Side-chain swaps in a minibinder for dynein light chain roadblock

The target is dynein light chain roadblock from Eumetazoa, a small subunit of the dynein motor complex. Its binding site combines a largely hydrophobic helical surface with the exposed edge of a beta strand.

Target sequence, possibly one domain of the protein: MSEVEETLKRIGSHKGVIGIIVVNQEGIPIRTTLDNSTTVQYAGLIHQLTAKARSTVRDIDPQNDLTFLRIRSKKHEIMVAPEKEYMLIVIQNPGIAERSS

Starting binder, 94 residues: MRRRRFRVLDRSSLPREEAERIGRVLAEELADLIEALGFGEYAVLQSKKPEDGLPINVILKVKDGKLLAIFTDEESEEELSEEEIEELFEELEQ

The binder's first helix lies along the target's helical surface from Leu45 to Ile60, while its second strand pairs with the target's strand from Asp65 to Arg72. All structures here are computer models, and all effects on binding are predicted from them rather than measured. Each round makes swaps in the parent sequence, the best binder so far, which stays the same unless a variant outranks it.

Round 1 swaps serine 47 to valine. In the binder's pairing strand, this serine only grazes target Val57 and Asn64 through Thr67. What is the predicted effect on binding?

Result: None. Valine rests against target Val57 and Asn64, but binder Leu54 loses its backbone hydrogen bond to that asparagine. The gain and loss may cancel.

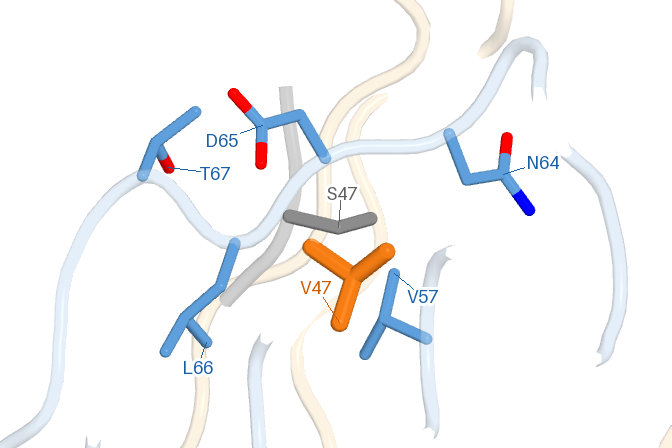
Serine 47 to valine, with the old side chain gray, the new one orange, and target Val57 and Asn64 through Thr67 blue. The close-ups each come from a single predicted structure, whose polar contacts are dashed; the discussion ignores those that don't recur across predictions.

Round 2 swaps leucine 45 to tryptophan and isoleucine 56 to serine. The leucine, in the pairing strand, meets target Leu66 and Leu69; the isoleucine, in the third strand, meets target Val57 and Ile60. Does this do anything to predicted binding?

Result: Yes, it weakens it greatly. No reliable bound arrangement emerges. Tryptophan may crowd the interface and serine may remove hydrophobic support, but their effects cannot be separated.

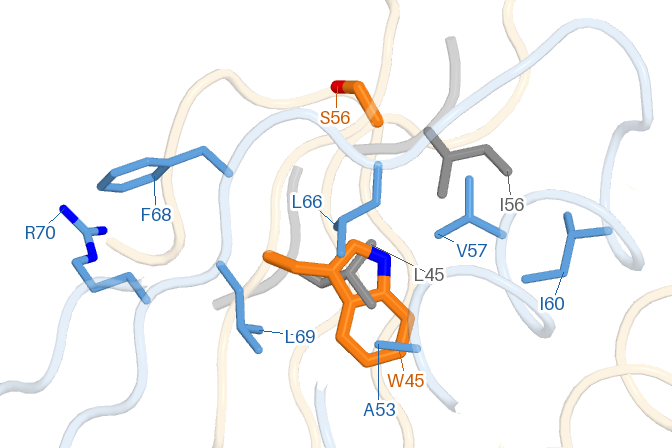
Leucine 45 to tryptophan and isoleucine 56 to serine, near target Val57, Ile60, Leu66 and Leu69.

Round 3 swaps glutamine 46 to lysine and leucine 54 to isoleucine. The glutamine makes backbone hydrogen bonds with target Thr67 and Phe68 and leans on the latter; the loop leucine's backbone bonds to target Asn64. Is the variant a weaker or stronger partner?

Result: Stronger, the prediction suggests, and both swaps enter the parent sequence. Lysine keeps glutamine's contacts, while isoleucine adds a backbone bond to target Asp61. The loop may sit better, though neither swap can take sole credit.

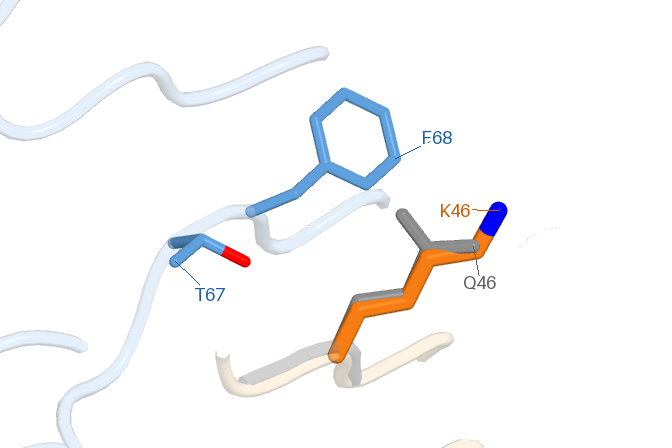
Glutamine 46 to lysine, beside target Thr67 and Phe68.

Round 4 swaps valine 44 to threonine and lysine 48 to methionine. These strand residues pair through their backbones with target Arg70 and Asp65, respectively, and the valine also rests on that arginine. Is this an upgrade?

Result: No, more of a predicted sidegrade. Both pairings survive. Methionine gains contact with target Thr67, threonine gives up the packing against target Arg70, and binder Glu41 loses its backbone bond to target Arg72, plausibly an even trade.

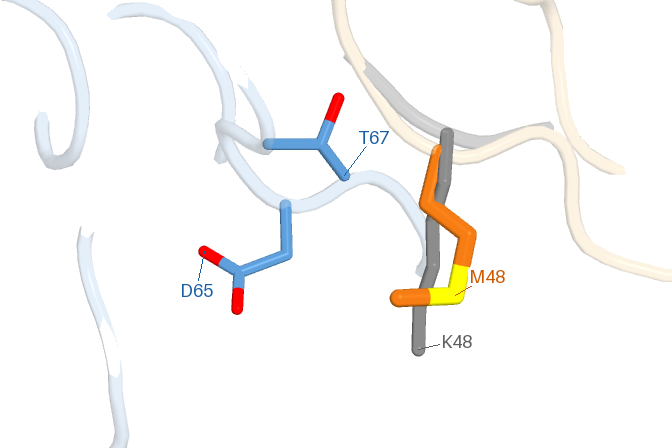
Lysine 48 to methionine, beside target Asp65 and Thr67.

Round 5 swaps lysine 46 to alanine. The lysine pairs with target Thr67 and Phe68 and lies against the phenylalanine. Would a colleague be justified in expecting poorer binding than the parent sequence gives?

Result: Yes, predicted binding is weaker. Alanine still touches target Phe68, but its backbone bonds vanish, as do those of binder Ile54. A new salt bridge from binder Lys49 to target Asp61 does not compensate. A longer side chain may help keep the strands aligned.

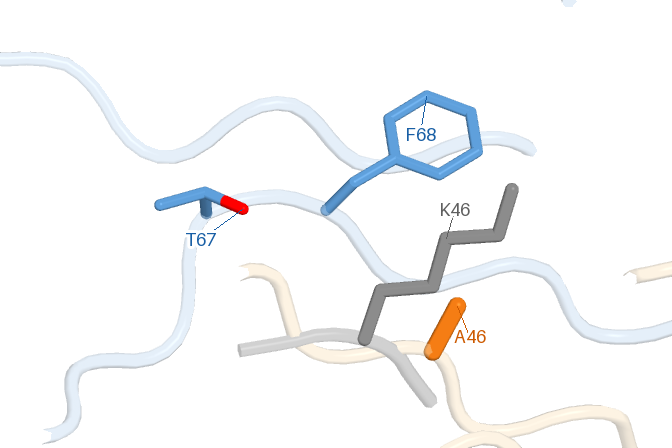
Lysine 46 to alanine, beside target Thr67 and Phe68.

Round 6 swaps valine 25 to tyrosine and tyrosine 42 to tryptophan. The helix valine touches target Ile60, while the strand tyrosine pairs with and lies against target Arg72. What verdict describes the predicted change in binding?

Result: None. Binder Tyr25 reaches target Thr56, Asp59 and Ile60, hydrogen bonding to the aspartate. Tryptophan keeps the hold on target Arg72 and adds target Arg70. Binder Ile54 loses its backbone bonds, which may offset the broader contact.

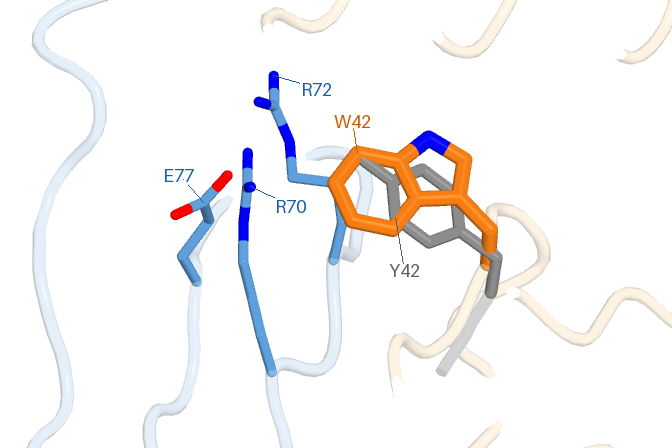
Tyrosine 42 to tryptophan, near target Arg70, Arg72 and Glu77.

Round 7 swaps alanine 43 to tyrosine and glycine 53 to leucine. The strand alanine brushes target Leu69 through Ile71, and the loop glycine skims target Asp61, Gln63 and Asn64. Does predicted binding change at all?

Result: Yes, it weakens. Tyrosine meets target Leu49 and Ile71, and leucine meets target Gln63. However, binder Leu26 leaves target Thr56 and binder Ile54 loses its backbone bonds, suggesting that the added bulk shifts the binder.

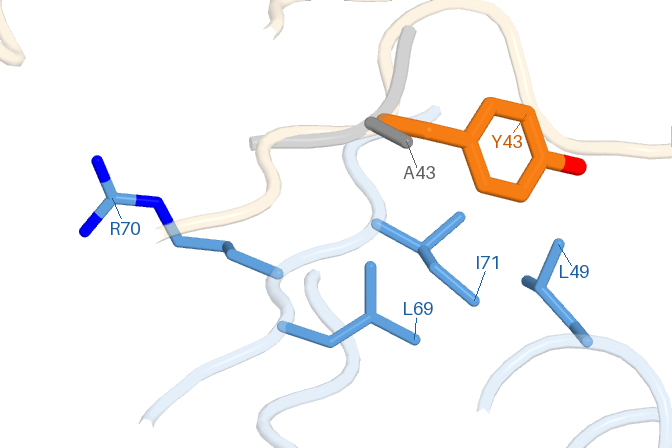
Alanine 43 to tyrosine, among target Leu49, Leu69, Arg70 and Ile71.

Round 8 swaps tyrosine 42 to aspartate. The tyrosine lies along target Arg72 and shares backbone hydrogen bonding with it. Does this make a weaker or stronger partner?

Result: Weaker, by prediction, and the binder cannot be placed with confidence. Although a negative charge could attract arginine, the broad face of an aromatic ring probably supports that long side chain better.

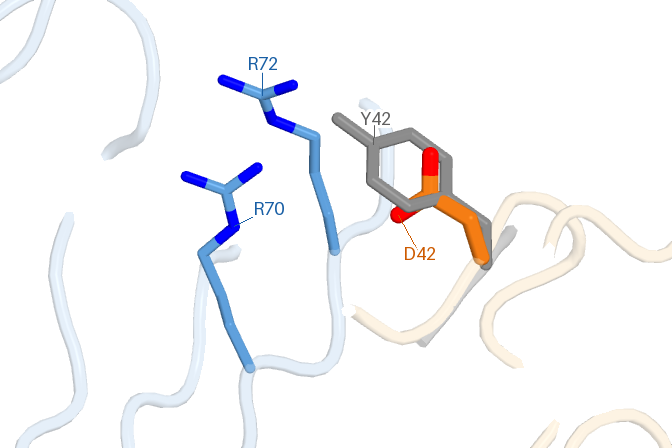
Tyrosine 42 to aspartate, beside target Arg70 and Arg72.

Round 9 swaps glycine 40 to alanine. In the loop before the pairing strand, the glycine makes only faint contact with target Ile71, Arg72 and Ser73. Is the swap an upgrade?

Result: Yes, a predicted upgrade, and it joins the parent sequence. Alanine merely grazes target Ile71 and Arg72, so contacts do not explain the gain. Being less flexible than glycine, it may steady the loop.

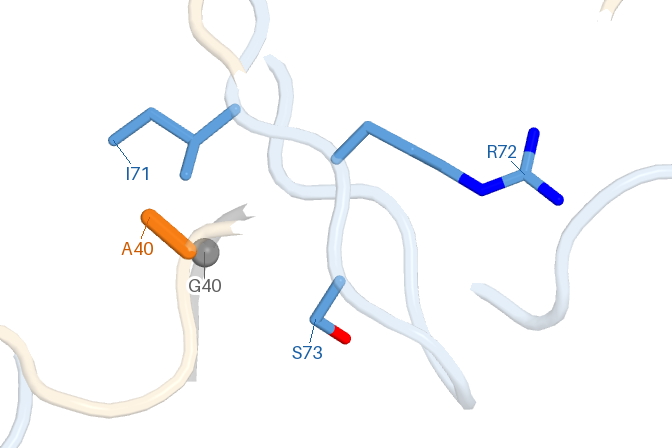
Glycine 40 to alanine, near target Ile71, Arg72 and Ser73.

Round 10 swaps alanine 40 to arginine and glutamate 41 to aspartate. The alanine skims target Ile71 and Arg72; the glutamate pairs with target Arg72 and touches target Ser73 and Lys74. If a colleague expects poorer binding, does the prediction agree?

Result: Yes, it does. Arginine brings positive charge close to target Lys74. Aspartate touches target Arg72 and Ser73 and bonds to the backbone of target Lys74, but loses the strand pairing. Repulsion, lost pairing or both could be responsible.

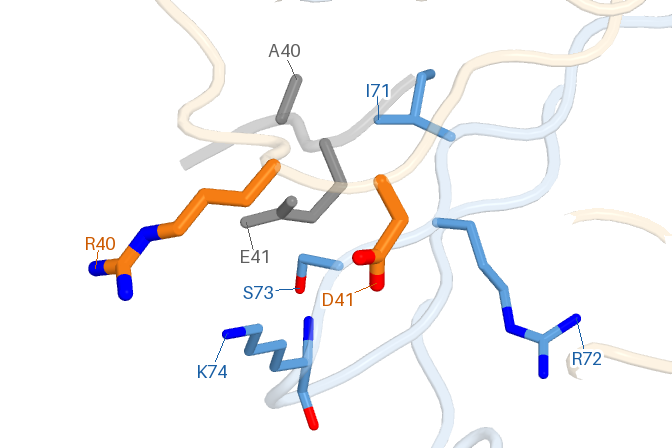
Alanine 40 to arginine and glutamate 41 to aspartate, beside target Ile71 through Lys74.

Round 11 swaps isoleucine 22 to valine. This residue of the first helix rests on target Ile60. What is the predicted consequence for binding?

Result: None. Valine retains the contact, and binder Leu45 picks up target Leu69. The smaller hydrophobic side chain seems sufficient.

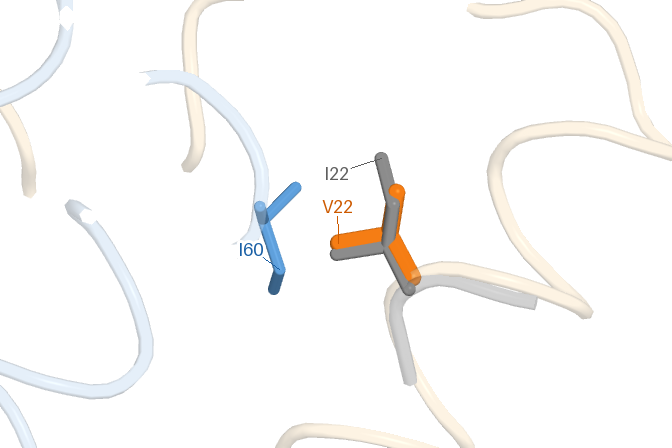
Isoleucine 22 to valine, beside target Ile60.

Round 12 swaps alanine 36 to methionine and alanine 40 to tryptophan. The first, in the helix, brushes target Leu45; the second brushes target Ile71 and Arg72. Do these swaps affect predicted binding?

Result: Yes, they weaken it. Neither large side chain finds firm contact, while binder Leu37 and Phe39 lose their packing against target Ile71 and Ile78, respectively. The extra bulk may unsettle these neighbors.

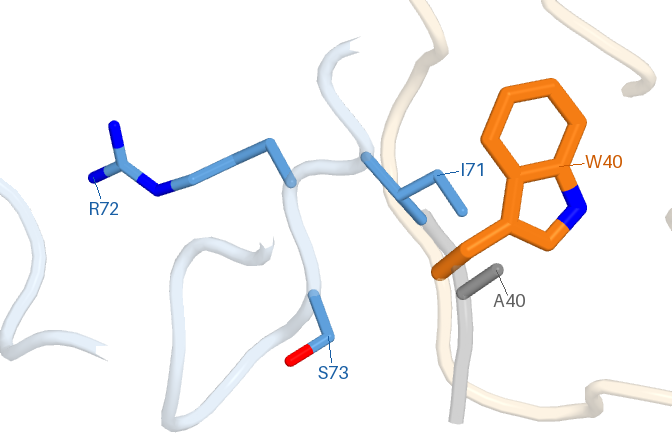
Alanine 40 to tryptophan, near target Ile71, Arg72 and Ser73.

Round 13 swaps leucine 26 to valine and leucine 30 to phenylalanine, both in the first helix. The former meets target Thr56 and Ile60, the latter target Leu49, Lys52 and Ala53. Is this partner weaker or stronger?

Result: Far weaker, according to the prediction. Valine scarcely reaches the old contacts, and phenylalanine keeps only target Ala53. Leucine's length and shape probably suit the fit between the helices, though either swap could dominate the loss.

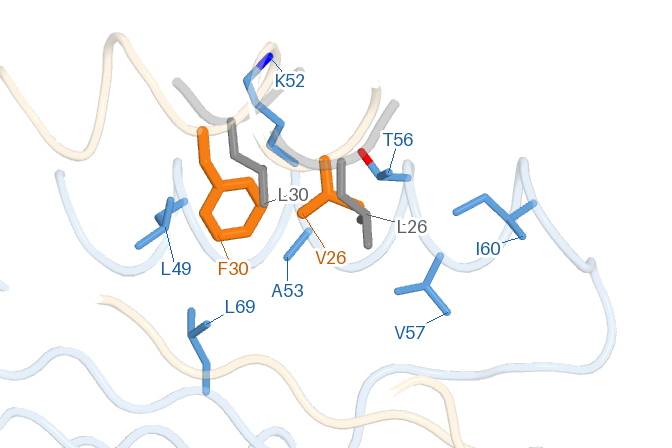
Leucine 26 to valine and leucine 30 to phenylalanine, facing target Leu49, Lys52, Ala53, Thr56 and Ile60.

Round 14 swaps alanine 43 to glycine and isoleucine 56 to valine. The alanine lightly touches target Leu69 through Ile71, and the isoleucine sits against target Val57. Is this pair an upgrade?

Result: No, a predicted downgrade. Glycine makes little contact, valine loses target Val57, and binder Ile54 loses its backbone bonds. Despite new contacts from binder Ser47 and Lys49, trimming both residues may leave the interface underfilled.

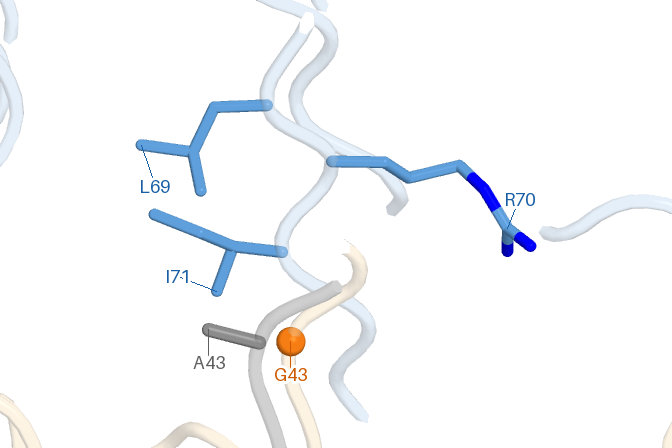
Alanine 43 to glycine, beside target Leu69, Arg70 and Ile71.

Round 15 swaps alanine 43 to valine and lysine 46 to glutamine. The alanine grazes target Leu69 through Ile71, while the lysine pairs with target Thr67 and Phe68. Would the prediction support a colleague who expects poorer binding?

Result: No, predicted binding is stronger, and both swaps carry forward. Valine nestles among target Leu49, Leu69 and Ile71, while glutamine keeps lysine's contacts. Binder Leu45 gains target Ala53 and Leu69, and binder Ser47 hydrogen bonds to target Asn64. Valine favors strands and plausibly fills a hydrophobic hollow, but it is not tested alone.

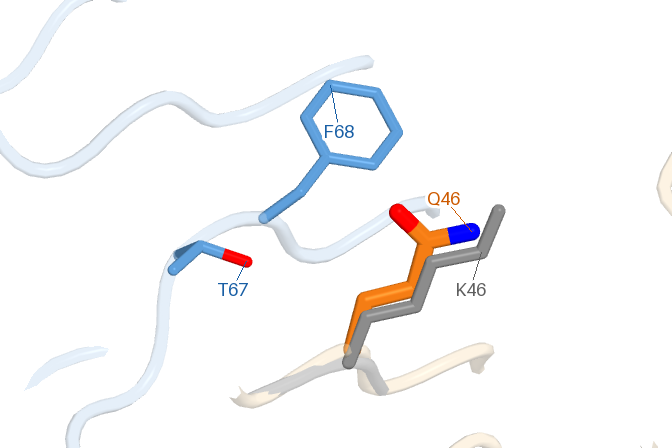
Lysine 46 to glutamine, beside target Thr67 and Phe68.

Round 16 swaps isoleucine 34 to lysine and lysine 48 to glutamate. The helix isoleucine just reaches target Leu49; the strand lysine makes backbone bonds with target Asn64 and Asp65. Which verdict sums up the predicted effect on binding?

Result: Decline. The new lysine finds no lasting contact, and glutamate keeps only the bond to target Asp65. Binder Glu29 loses its salt bridge with target Lys52 and approaches the like-charged target Asp59, while binder Leu30 leaves target Leu49. The swaps may displace the helix.

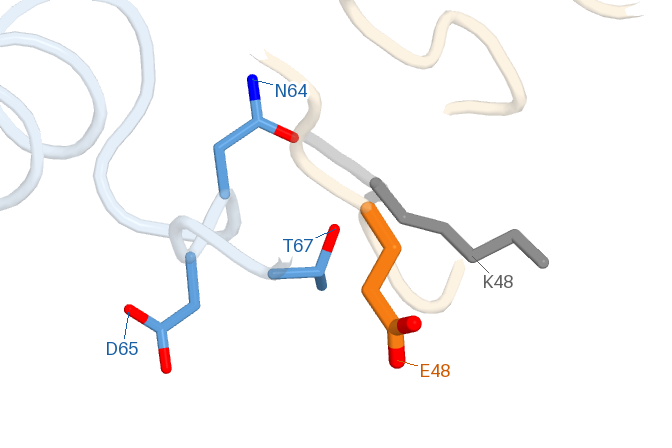
Lysine 48 to glutamate, near target Asn64, Asp65 and Thr67.

Round 17 swaps valine 25 to phenylalanine and valine 43 to tyrosine. The first touches target Ile60, the second target Leu49, Leu69 and Ile71. Does this make any difference to predicted binding?

Result: Yes, it weakens it sharply, leaving no dependable model of the complex. Crowding at binder position 43 is a reasonable suspicion, since tyrosine there also accompanies the decline in round 7, but phenylalanine may contribute.

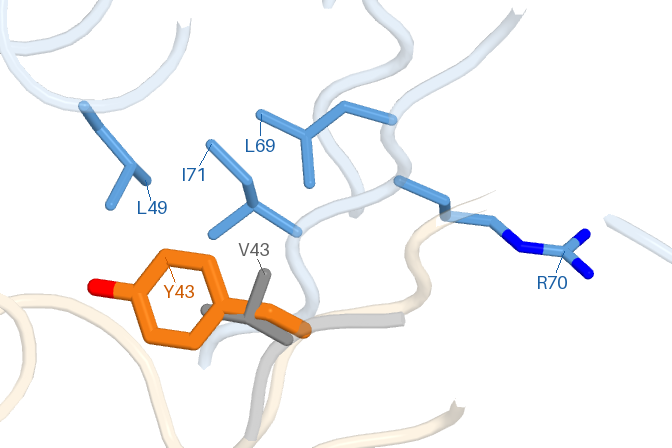
Valine 43 to tyrosine, among target Leu49, Leu69, Arg70 and Ile71.

Round 18 swaps tyrosine 42 to aspartate and lysine 49 to glutamine. The tyrosine pairs with and rests on target Arg72; the loop lysine forms a salt bridge with target Asp61 and touches target Asn64. Is the variant a weaker or stronger partner?

Result: Weaker, it appears from the prediction. Aspartate keeps the contacts with target Arg72 and adds a salt bridge, but glutamine has no stable contact, and binder Leu26, Leu45 and Glu82 each lose packing. As in round 8, charge seems a poor substitute for the ring, though losing the lysine may also matter.

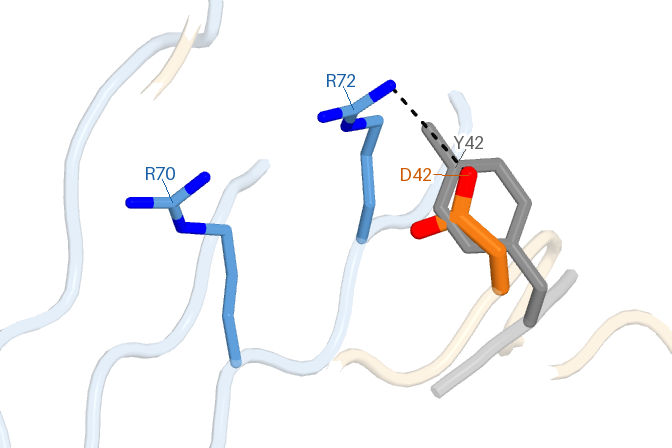
Tyrosine 42 to aspartate, near target Arg70 and Arg72.

The best design overall comes from round 15 and is predicted to bind far better than the start, with a confidently modelled interface. Its net swaps are glycine 40 to alanine, alanine 43 to valine and leucine 54 to isoleucine.

Final binder: MRRRRFRVLDRSSLPREEAERIGRVLAEELADLIEALGFAEYVVLQSKKPEDGIPINVILKVKDGKLLAIFTDEESEEELSEEEIEELFEELEQ

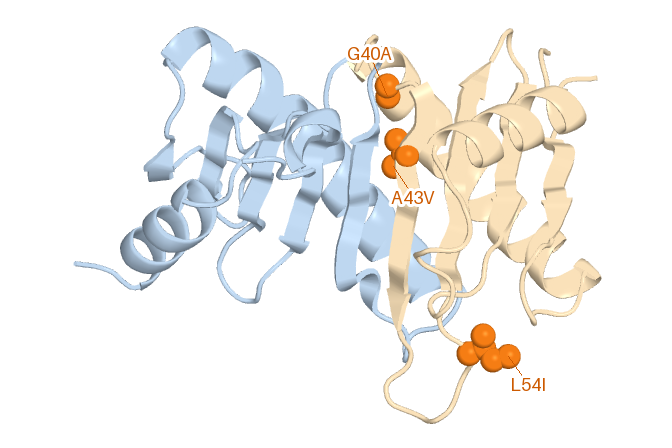
The final complex, with the target pale blue, the binder pale orange and side chains that differ from the start as orange spheres.

Against this target's helical surface, the predictions favor an aliphatic face built from binder Leu26, Leu30, Leu33 and Leu37, with binder Glu29 beside target Lys52 and either isoleucine or valine at binder position 22. Along the target's strand edge, they favor backbone pairing by binder residues 41 to 48. The preferred binder side chains there are an aromatic ring at 42, valine at 43, leucine at 45 and a long glutamine or lysine at 46. Nearby, the best binder has alanine at 40, isoleucines at 54 and 56, and Lys49 facing target Asp61.

Single swaps argue against aspartate at binder position 42 and alanine at 46. Paired swaps suggest, less certainly, avoiding bulky residues at binder positions 40, 43 and 45, glycine at 43, smaller residues at 56, and changes that disturb the helix leucines or the salt bridges. Added contact alone often brings no predicted gain, so the favored side chains are those that fit while leaving the helix packing and strand pairing intact.